# Shaping a nanobody against a response regulator

Let's begin with the surface our binder covered. It lay on a two-component system response regulator from Intrasporangiaceae, where helices presented leucine, valine and phenylalanine side chains. Beside them, one loop offered exposed backbone and another carried a pair of prolines.

The target: MGRGAMRIVVCDDHRLLLEALGASLEARGHDVVALTLAPDAAVAAVAEYAPDVCLIDLHFPDGTSLEAVRVLTARHPGTKVVVLSATADPQAVVGALSVGAAGFLCKAMSLDAICLMLDRAVEGQVAVEATLLQRAFLPPSAHDPLWALRFLTDREWDVLWCITRGLATQQIAHRLGVQNSTARTHVQNLLTKLGVHSRLEAAALLADHGSAAIWPARLRA

The starting nanobody: QVQLVESGGGLVQAGGSLRLSCAASGITLDDYFLGWYRQAPGKERELVAGIFGNTGITYYADSVKGRFTISRDNAKNTVYLQMNSLKPEDTAVYYCAAVDLRDPSKFYWGQGTQVTVSS

Folding the sequences together gives this model.
């Protein structure tokens, strides 16, 4: 058993959920040292209280908490930051762990399961459900030439679509409503993500392995 | 150019130990998720153990927890897998992999090293 009391900062923009989560953690013997409504307040609270854990929601009205997670983990390595999310998305898991989160938990989990995972985080183990972690860090196979497509942004999908239709950089810039230099940067970032060195290689990759079903619905047809 | 070279595999009796090494070049370990994966005949490749270079946080599959330990030596740019209490079920080709934490679409594999555990 060996679960010691943890000092915890909690951050979520939904006040009633935040209060209920705080009360539930305290009922289980933990010390909730702050309840915060925004990521910048969580950063301030961690600096003030030096908790063992910061449990922080992924989505806020102004965007994700990922930049706050990066700041917290860089400035306060003694605090384990665990992201709590309504959904179990492998790409979100990769994003959170990549900026230094110790874990990523689903809000649908029971409080007992959440507490067990926080114990793992404090002990230096990744606090992510094993199946979700496998999906996030084990590609379907070593021979999946389209693995990289899982990490494209919407803008990068648009650029890839343009490339497969043979558009030049100037035409891409026009279609996207950006300067030519910006379009060139988008093309280079896309090629780097795909692990290819030219637009021809990117087009060949899609011609050799792609199908209509791989495209986002807005780019089909 | 990124290169990962595994070594330390071999034949060992059940209950024995082996230490695998993965010498990396062209990367800084702190920027990567470093993982040991294995593939037994007729099975899919699976993540066995991993370490996040940015945080030092580790992962172990349930089947190896308590028996295997992942570690690294940044001075040698090398990742290790200490495998204790080996079982015939651990027989597989073991692969080192590196996933770029700044661009997780970049996934690099080593060539693999055979581990065979006799009963």

Every structure and every effect on binding I'll describe was predicted by computer, and none was measured. Numbering runs sequentially along each chain, without an antibody scheme, and residues belong to the binder unless I call them the target's.

At the start, the binder's second recognition loop, CDR2, lay along target Gly124 to Val126. Phe33 in CDR1 met target Phe137, and CDR3 reached target Pro139 and Phe151. A script chose the mutations, applying each trial to the best design so far, which I'll call the baseline.

## Trial 1: Position 33

If I had to sum up the prediction for glutamine in place of Phe33 in a word, it'd be worse. Glutamine still touched target Phe137, but the binder shifted and framework Leu47 lost its backbone hydrogen bond to target Gln134. A polar amide probably made a poor substitute for a broad ring. Phe33 stayed.

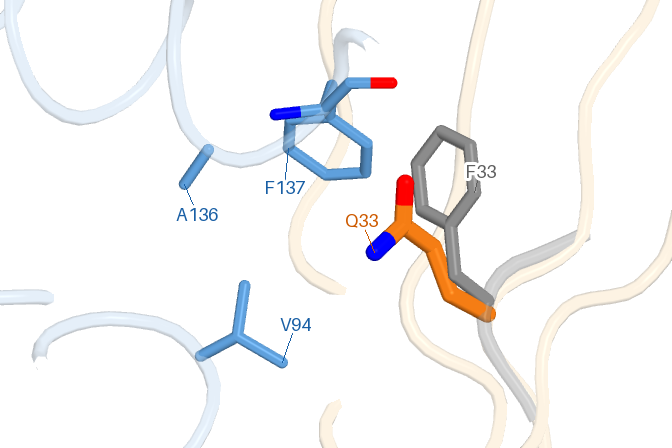
Glutamine (orange) in place of Phe33 (gray), with target Val94, Ala136 and Phe137 in blue and the old binder laid onto the new pose. Each close-up shows one of several predicted models, with close polar atoms joined by dashes; a bond that most other predictions lack is treated as absent in the text.

## Trial 2: Positions 57 and 99

For alanine in place of Ile57 and phenylalanine in place of Val99, predicted binding was higher, and the pair became the baseline. Alanine only grazed the target loop that isoleucine had rested against. In CDR3, phenylalanine reached target Phe137, whereas valine had lacked a lasting partner. That added packing may have helped, though neither mutation was tested alone.

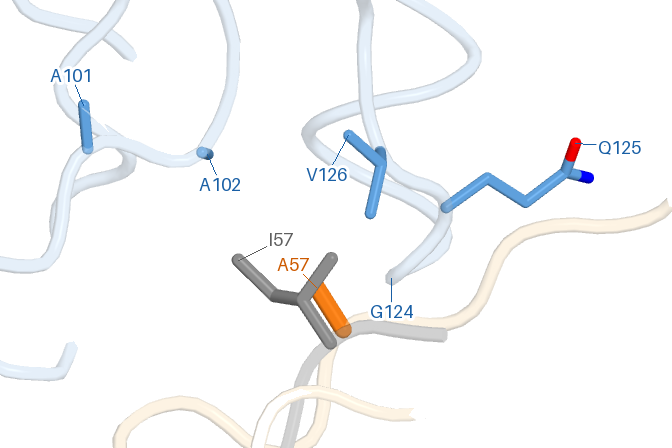
Alanine in place of Ile57, beside target Ala102, Gly124, Gln125 and Val126.

## Trial 3: Position 58

As for valine in place of Thr58, it was predicted to bind much like the baseline and was not kept. Backbone hydrogen bonds to target Gly124 and Val126 survived. These ran from main chain to main chain, which would explain why threonine's hydroxyl was dispensable.

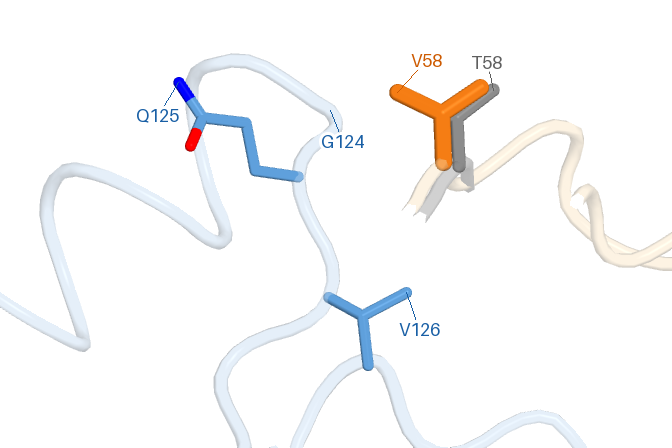
Valine in place of Thr58, beside target Gly124, Gln125 and Val126.

## Trial 4: Positions 54 and 57

Next came lysine in place of Asn54 and leucine in place of Ala57, which together neither helped nor hurt modelled binding. Lysine gave up asparagine's hydrogen bonds to the backbone of target Leu97 and Ser98, while leucine settled against target Ala102 and Gly124 to Val126. A loss and a gain in CDR2 may have cancelled. The baseline stood.

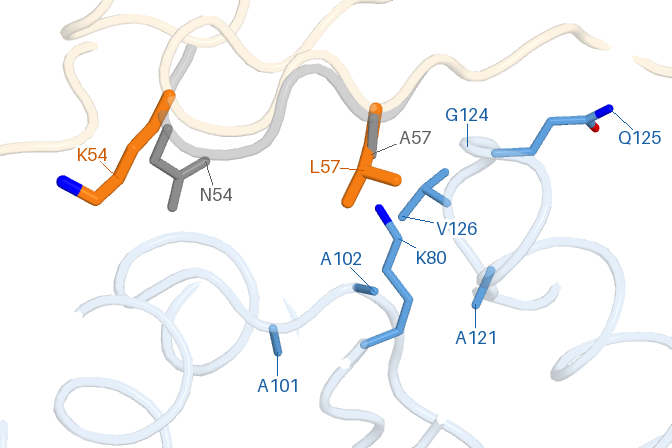
Leucine in place of Ala57 and lysine in place of Asn54, with target Ala102 and Gly124 to Val126.

## Trial 5: Positions 58 and 99

My word for the computed effect of serine in place of Thr58 with leucine in place of Phe99 would be worse. Serine kept only the backbone bond to target Val126. Leucine let go of target Phe137 and merely brushed target Trp147. I suspect the lost packing, but the effects could not be separated, and both mutations were dropped.

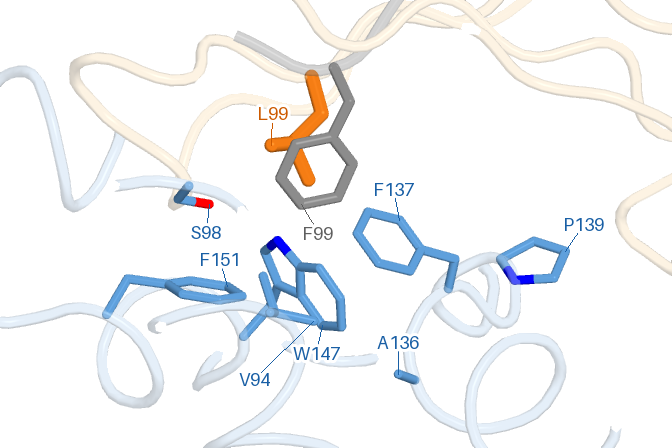
Leucine in place of Phe99, near target Phe137, Pro139 and Trp147.

## Trial 6: Positions 33 and 58

With valine in place of Phe33 and serine in place of Thr58, expected binding was lower, so neither stayed. The short valine no longer reached target Phe137, and serine traded both backbone bonds for a faint touch on target Val126. The binder moved, and Phe52, Asn54 and Thr55 lost contacts too, suggesting a disturbance across CDR2.

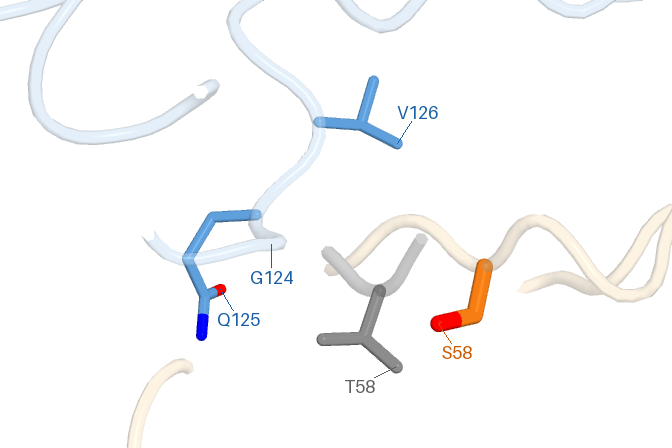
Serine in place of Thr58, alongside target Gly124, Gln125 and Val126.

## Trial 7: Positions 54 and 58

Turning to phenylalanine in place of Asn54 and aspartate in place of Thr58, this design was predicted to bind far more loosely and was discarded. The ring leaned on target Gly100 but could not replace asparagine's hydrogen bonds. Aspartate retained only the backbone bond to target Val126. Added bulk, a charge at the interface, or both could have been costly.

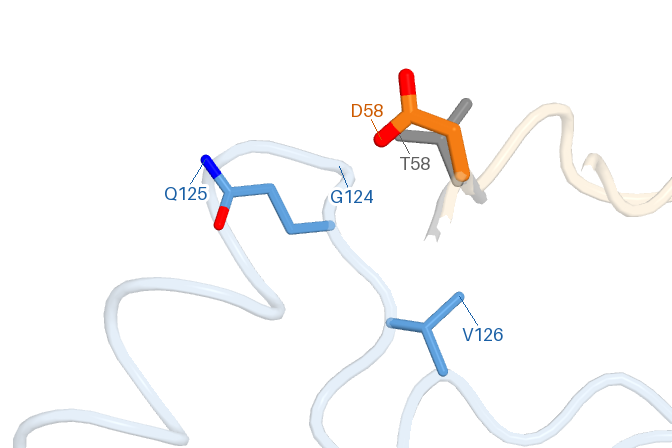
Aspartate in place of Thr58, with target Gly124, Gln125 and Val126.

## Trial 8: Positions 52 and 99

Binding was computed for tyrosine in place of Phe52 with leucine in place of Phe99, which hurt it badly. The original rings had both touched target Phe137, and Phe52 also met target Leu97 and Val126. A hydroxyl might sit poorly among such oily neighbours, but the variant could not be placed reliably, so that remains a guess. The baseline held.

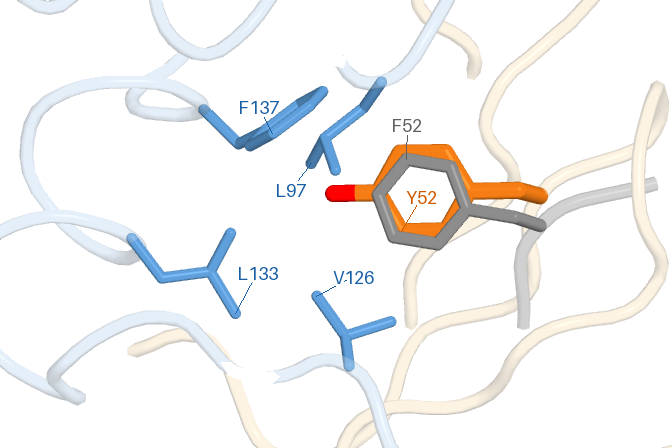
Tyrosine in place of Phe52, with target Leu97, Val126, Leu133 and Phe137.

## Trial 9: Position 58

Asparagine in place of Thr58 was, in a word, neutral in the prediction, and threonine remained. Both backbone bonds, to target Gly124 and Val126, persisted. A polar side chain had now done as well as nonpolar valine, again suggesting that the main chain did the work.

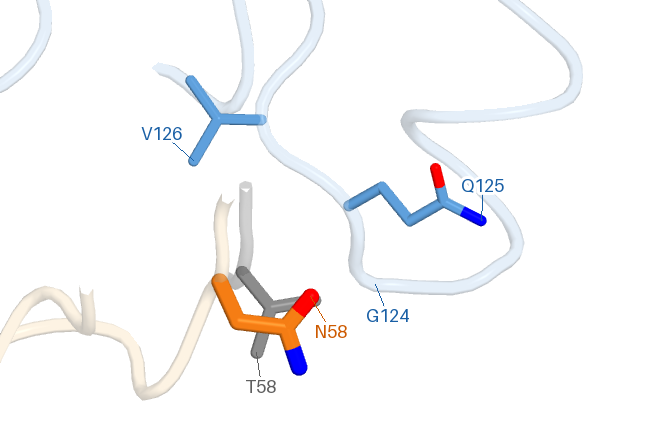
Asparagine in place of Thr58, next to target Gly124, Gln125 and Val126.

## Trial 10: Positions 54 and 104

For isoleucine in place of Asn54 and valine in place of Pro104, modelled binding was much lower. Isoleucine lost the hydrogen bonds and only skimmed target Ser98 and Gly100. Valine kept proline's contact with target Phe151 but lost target Val94, and may also have loosened CDR3. Either mutation could have contributed, and neither went forward.

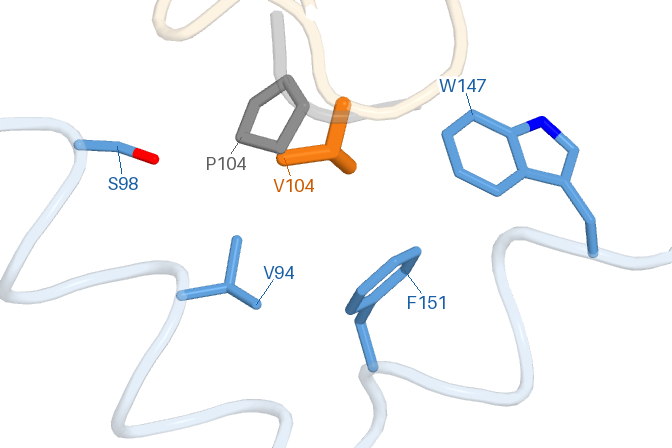
Valine in place of Pro104, near target Val94, Trp147 and Phe151.

## Trial 11: Position 52

As for isoleucine in place of Phe52, it was predicted to bind more tightly and became the baseline. Of the ring's partners, isoleucine kept just target Val126. Elsewhere, Leu101 gained target Phe137, Trp109 exchanged target Pro139 for target Leu138, and Tyr59 lost its hydrogen bond to target Gln134. Perhaps a smaller hydrophobic residue let its neighbours settle, but the contacts alone did not explain the gain.

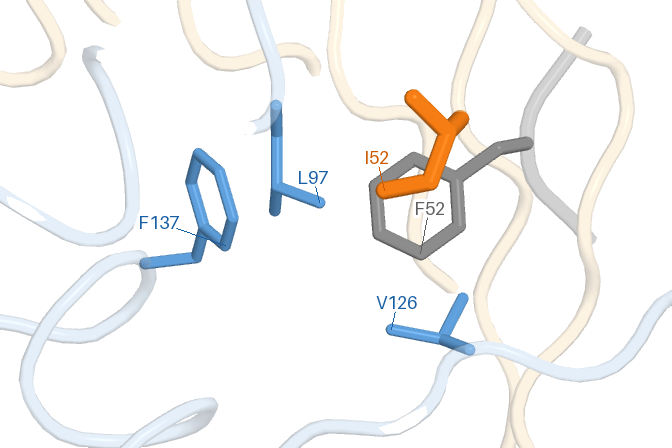
Isoleucine in place of Phe52, with target Leu97, Val126 and Phe137.

## Trial 12: Positions 105 and 107

Then came isoleucine in place of both Ser105 and Phe107, which hurt predicted binding. Position 105, previously unengaged, now met target Ala148 and Lys193. Position 107 gave up target Pro139 for a glancing contact with target Pro140. Aromatic rings stack well on proline, so that loss may have outweighed the gain. Both CDR3 mutations were dropped.

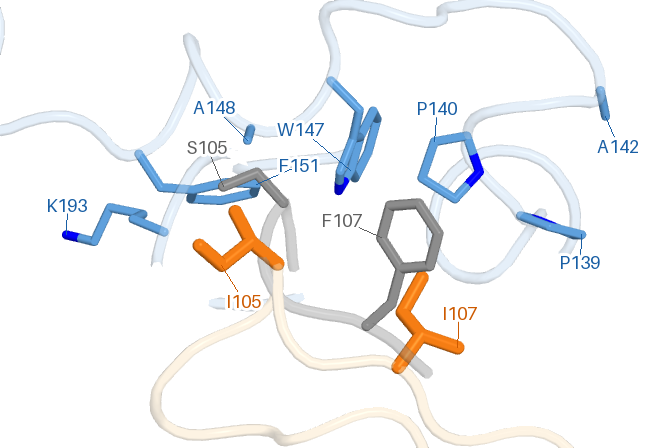
Isoleucine in place of Ser105 and Phe107, near target Pro139, Pro140, Ala148 and Lys193.

## Trial 13: Positions 59 and 108

If I gave phenylalanine in place of Tyr59 with arginine in place of Tyr108 one word, the prediction would make it worse. The ring at 59 still lay against target Val126, Ala130 and Leu133, and position 108 had no lasting target partner before or after. The contacts offered no explanation, and both tyrosines stayed.

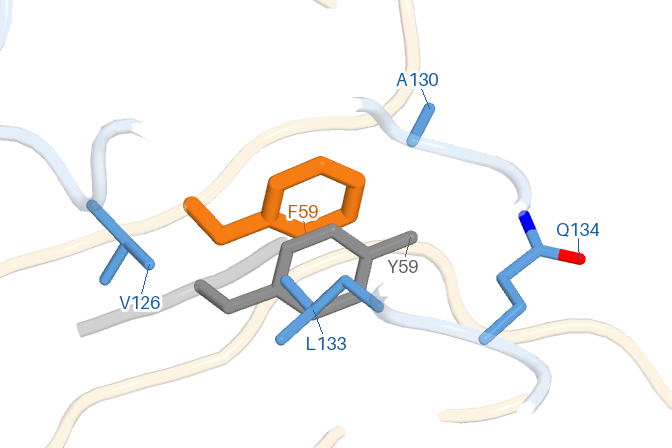
Phenylalanine in place of Tyr59, with target Val126, Ala130, Leu133 and Gln134.

## Trial 14: Position 33

For valine in place of Phe33, this time alone, computed binding was far lower. The ring had rested on target Phe137, and without it no dependable binding arrangement emerged. Taken with the glutamine result, this suggested a need for both size and hydrophobicity. Phe33 was retained.

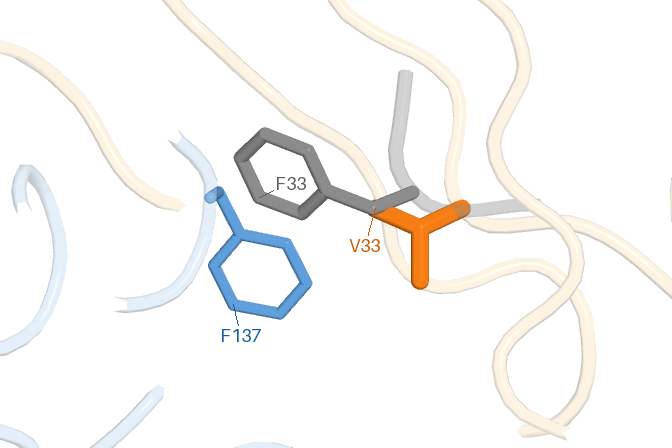
Valine in place of Phe33, with target Phe137.

## Trial 15: Positions 58 and 99

Regarding proline in place of Thr58 and isoleucine in place of Phe99, the pair was expected to bind more tightly and became the baseline. Proline, which has no backbone amide hydrogen, lost the bond to target Gly124 but kept the one to target Val126. Isoleucine held target Phe137 and Pro139 while releasing target Leu138, and Tyr37, Ser105 and Phe107 gained contacts. A stiffer CDR2 or a better-seated CDR3 might have been responsible.

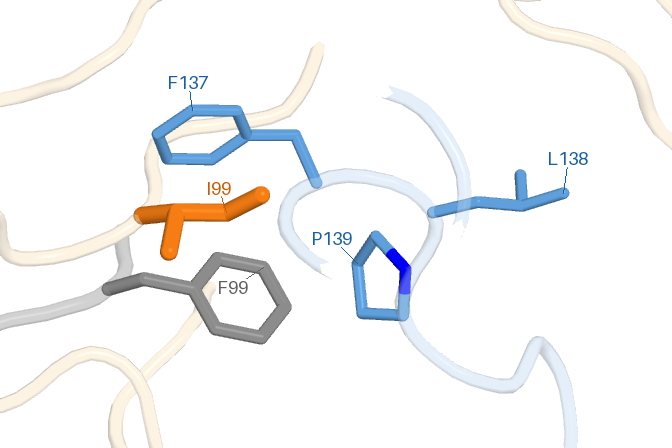
Isoleucine in place of Phe99, beside target Phe137, Leu138 and Pro139.

## Trial 16: Positions 57 and 104

Binding was modelled for glutamine in place of Ala57 with tryptophan in place of Pro104, which hurt it severely. Alanine had lightly touched target Gly124 to Val126, and proline had fitted against target Val94 and Phe151. Larger residues may have crowded the interface, but there was no trustworthy structure to check. Neither was kept.

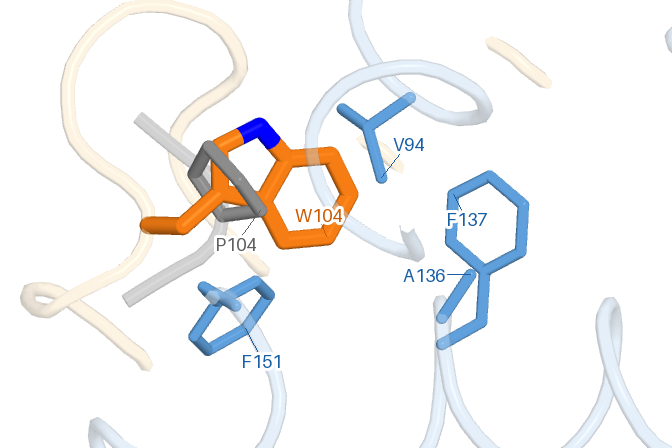
Tryptophan in place of Pro104, with target Val94, Phe137 and Phe151.

## Trial 17: Positions 55 and 99

For serine in place of Thr55 with phenylalanine in place of Ile99, the one-word prediction was worse. Serine, a methyl group smaller, lost target Gly100. Phenylalanine regained target Leu138, but Ser105 left target Ala148 and Trp109 lost its hydrogen bond to the backbone of target Pro140. Those losses may have outweighed the extra packing, and the baseline was unchanged.

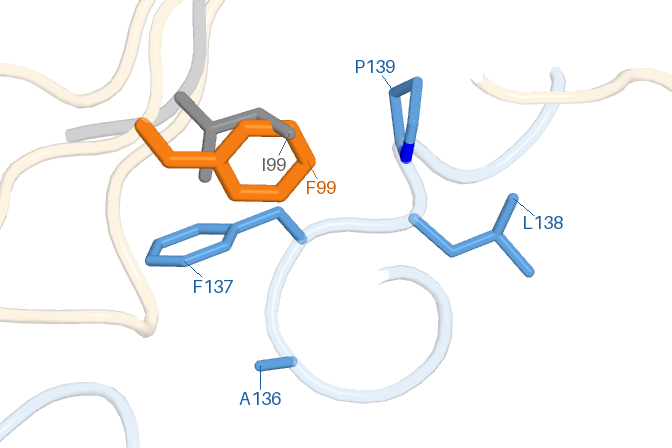
Phenylalanine in place of Ile99, near target Phe137, Leu138 and Pro139.

## What this target wants

The best design came from trial 15 and was predicted to bind far better than the start. It carried isoleucine in place of Phe52, alanine in place of Ile57, proline in place of Thr58 and isoleucine in place of Val99.

Its sequence: QVQLVESGGGLVQAGGSLRLSCAASGITLDDYFLGWYRQAPGKERELVAGIIGNTGAPYYADSVKGRFTISRDNAKNTVYLQMNSLKPEDTAVYYCAAIDLRDPSKFYWGQGTQVTVSS

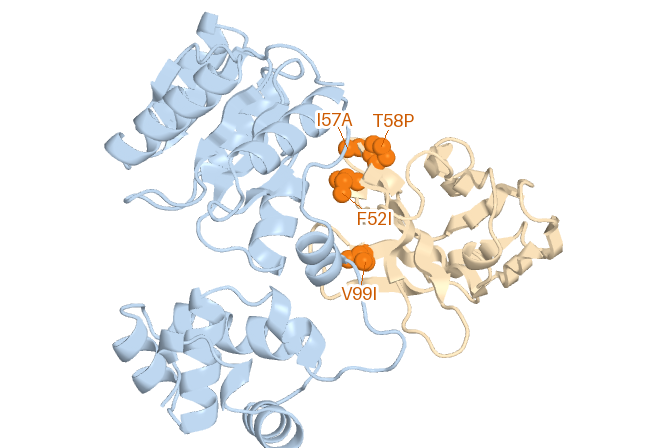
The whole final complex, with the target pale blue, the binder pale orange and side chains that differ from the start as orange spheres.

So what should you take away? The predictions favored hydrophobic cover for target Phe137, supplied in the confidently modelled final interface by Phe33, Ile99 and Leu101, with framework Tyr37 hydrogen bonding to that target residue's backbone. The case for a ring was clearest at 33. At 99, isoleucine and phenylalanine each appeared in an improved pair, while leucine appeared only in poorer ones. Nearby, aromatic Phe107 and Trp109 covered target Pro139 and Pro140, and compact Pro104 met target Val94 and Phe151.

Around target Val126, the predictions preferred isoleucine to phenylalanine at 52, alongside the ring of Tyr59 and a backbone bond from position 58, where several side chains were tolerated. Asn54 and Thr55 held the neighbouring stretch, target Leu97 to Gly100.

The predictions argued against a small or polar residue at 33. More tentatively, since these mutations came in pairs, they discouraged tyrosine at 52, hydrophobic residues at 54, serine or aspartate at 58, and replacing Pro104 or Phe107. Overall, they favored snug hydrophobic side chains around target Phe137 and Val126, with hydrogen bonds to the exposed backbone beside them.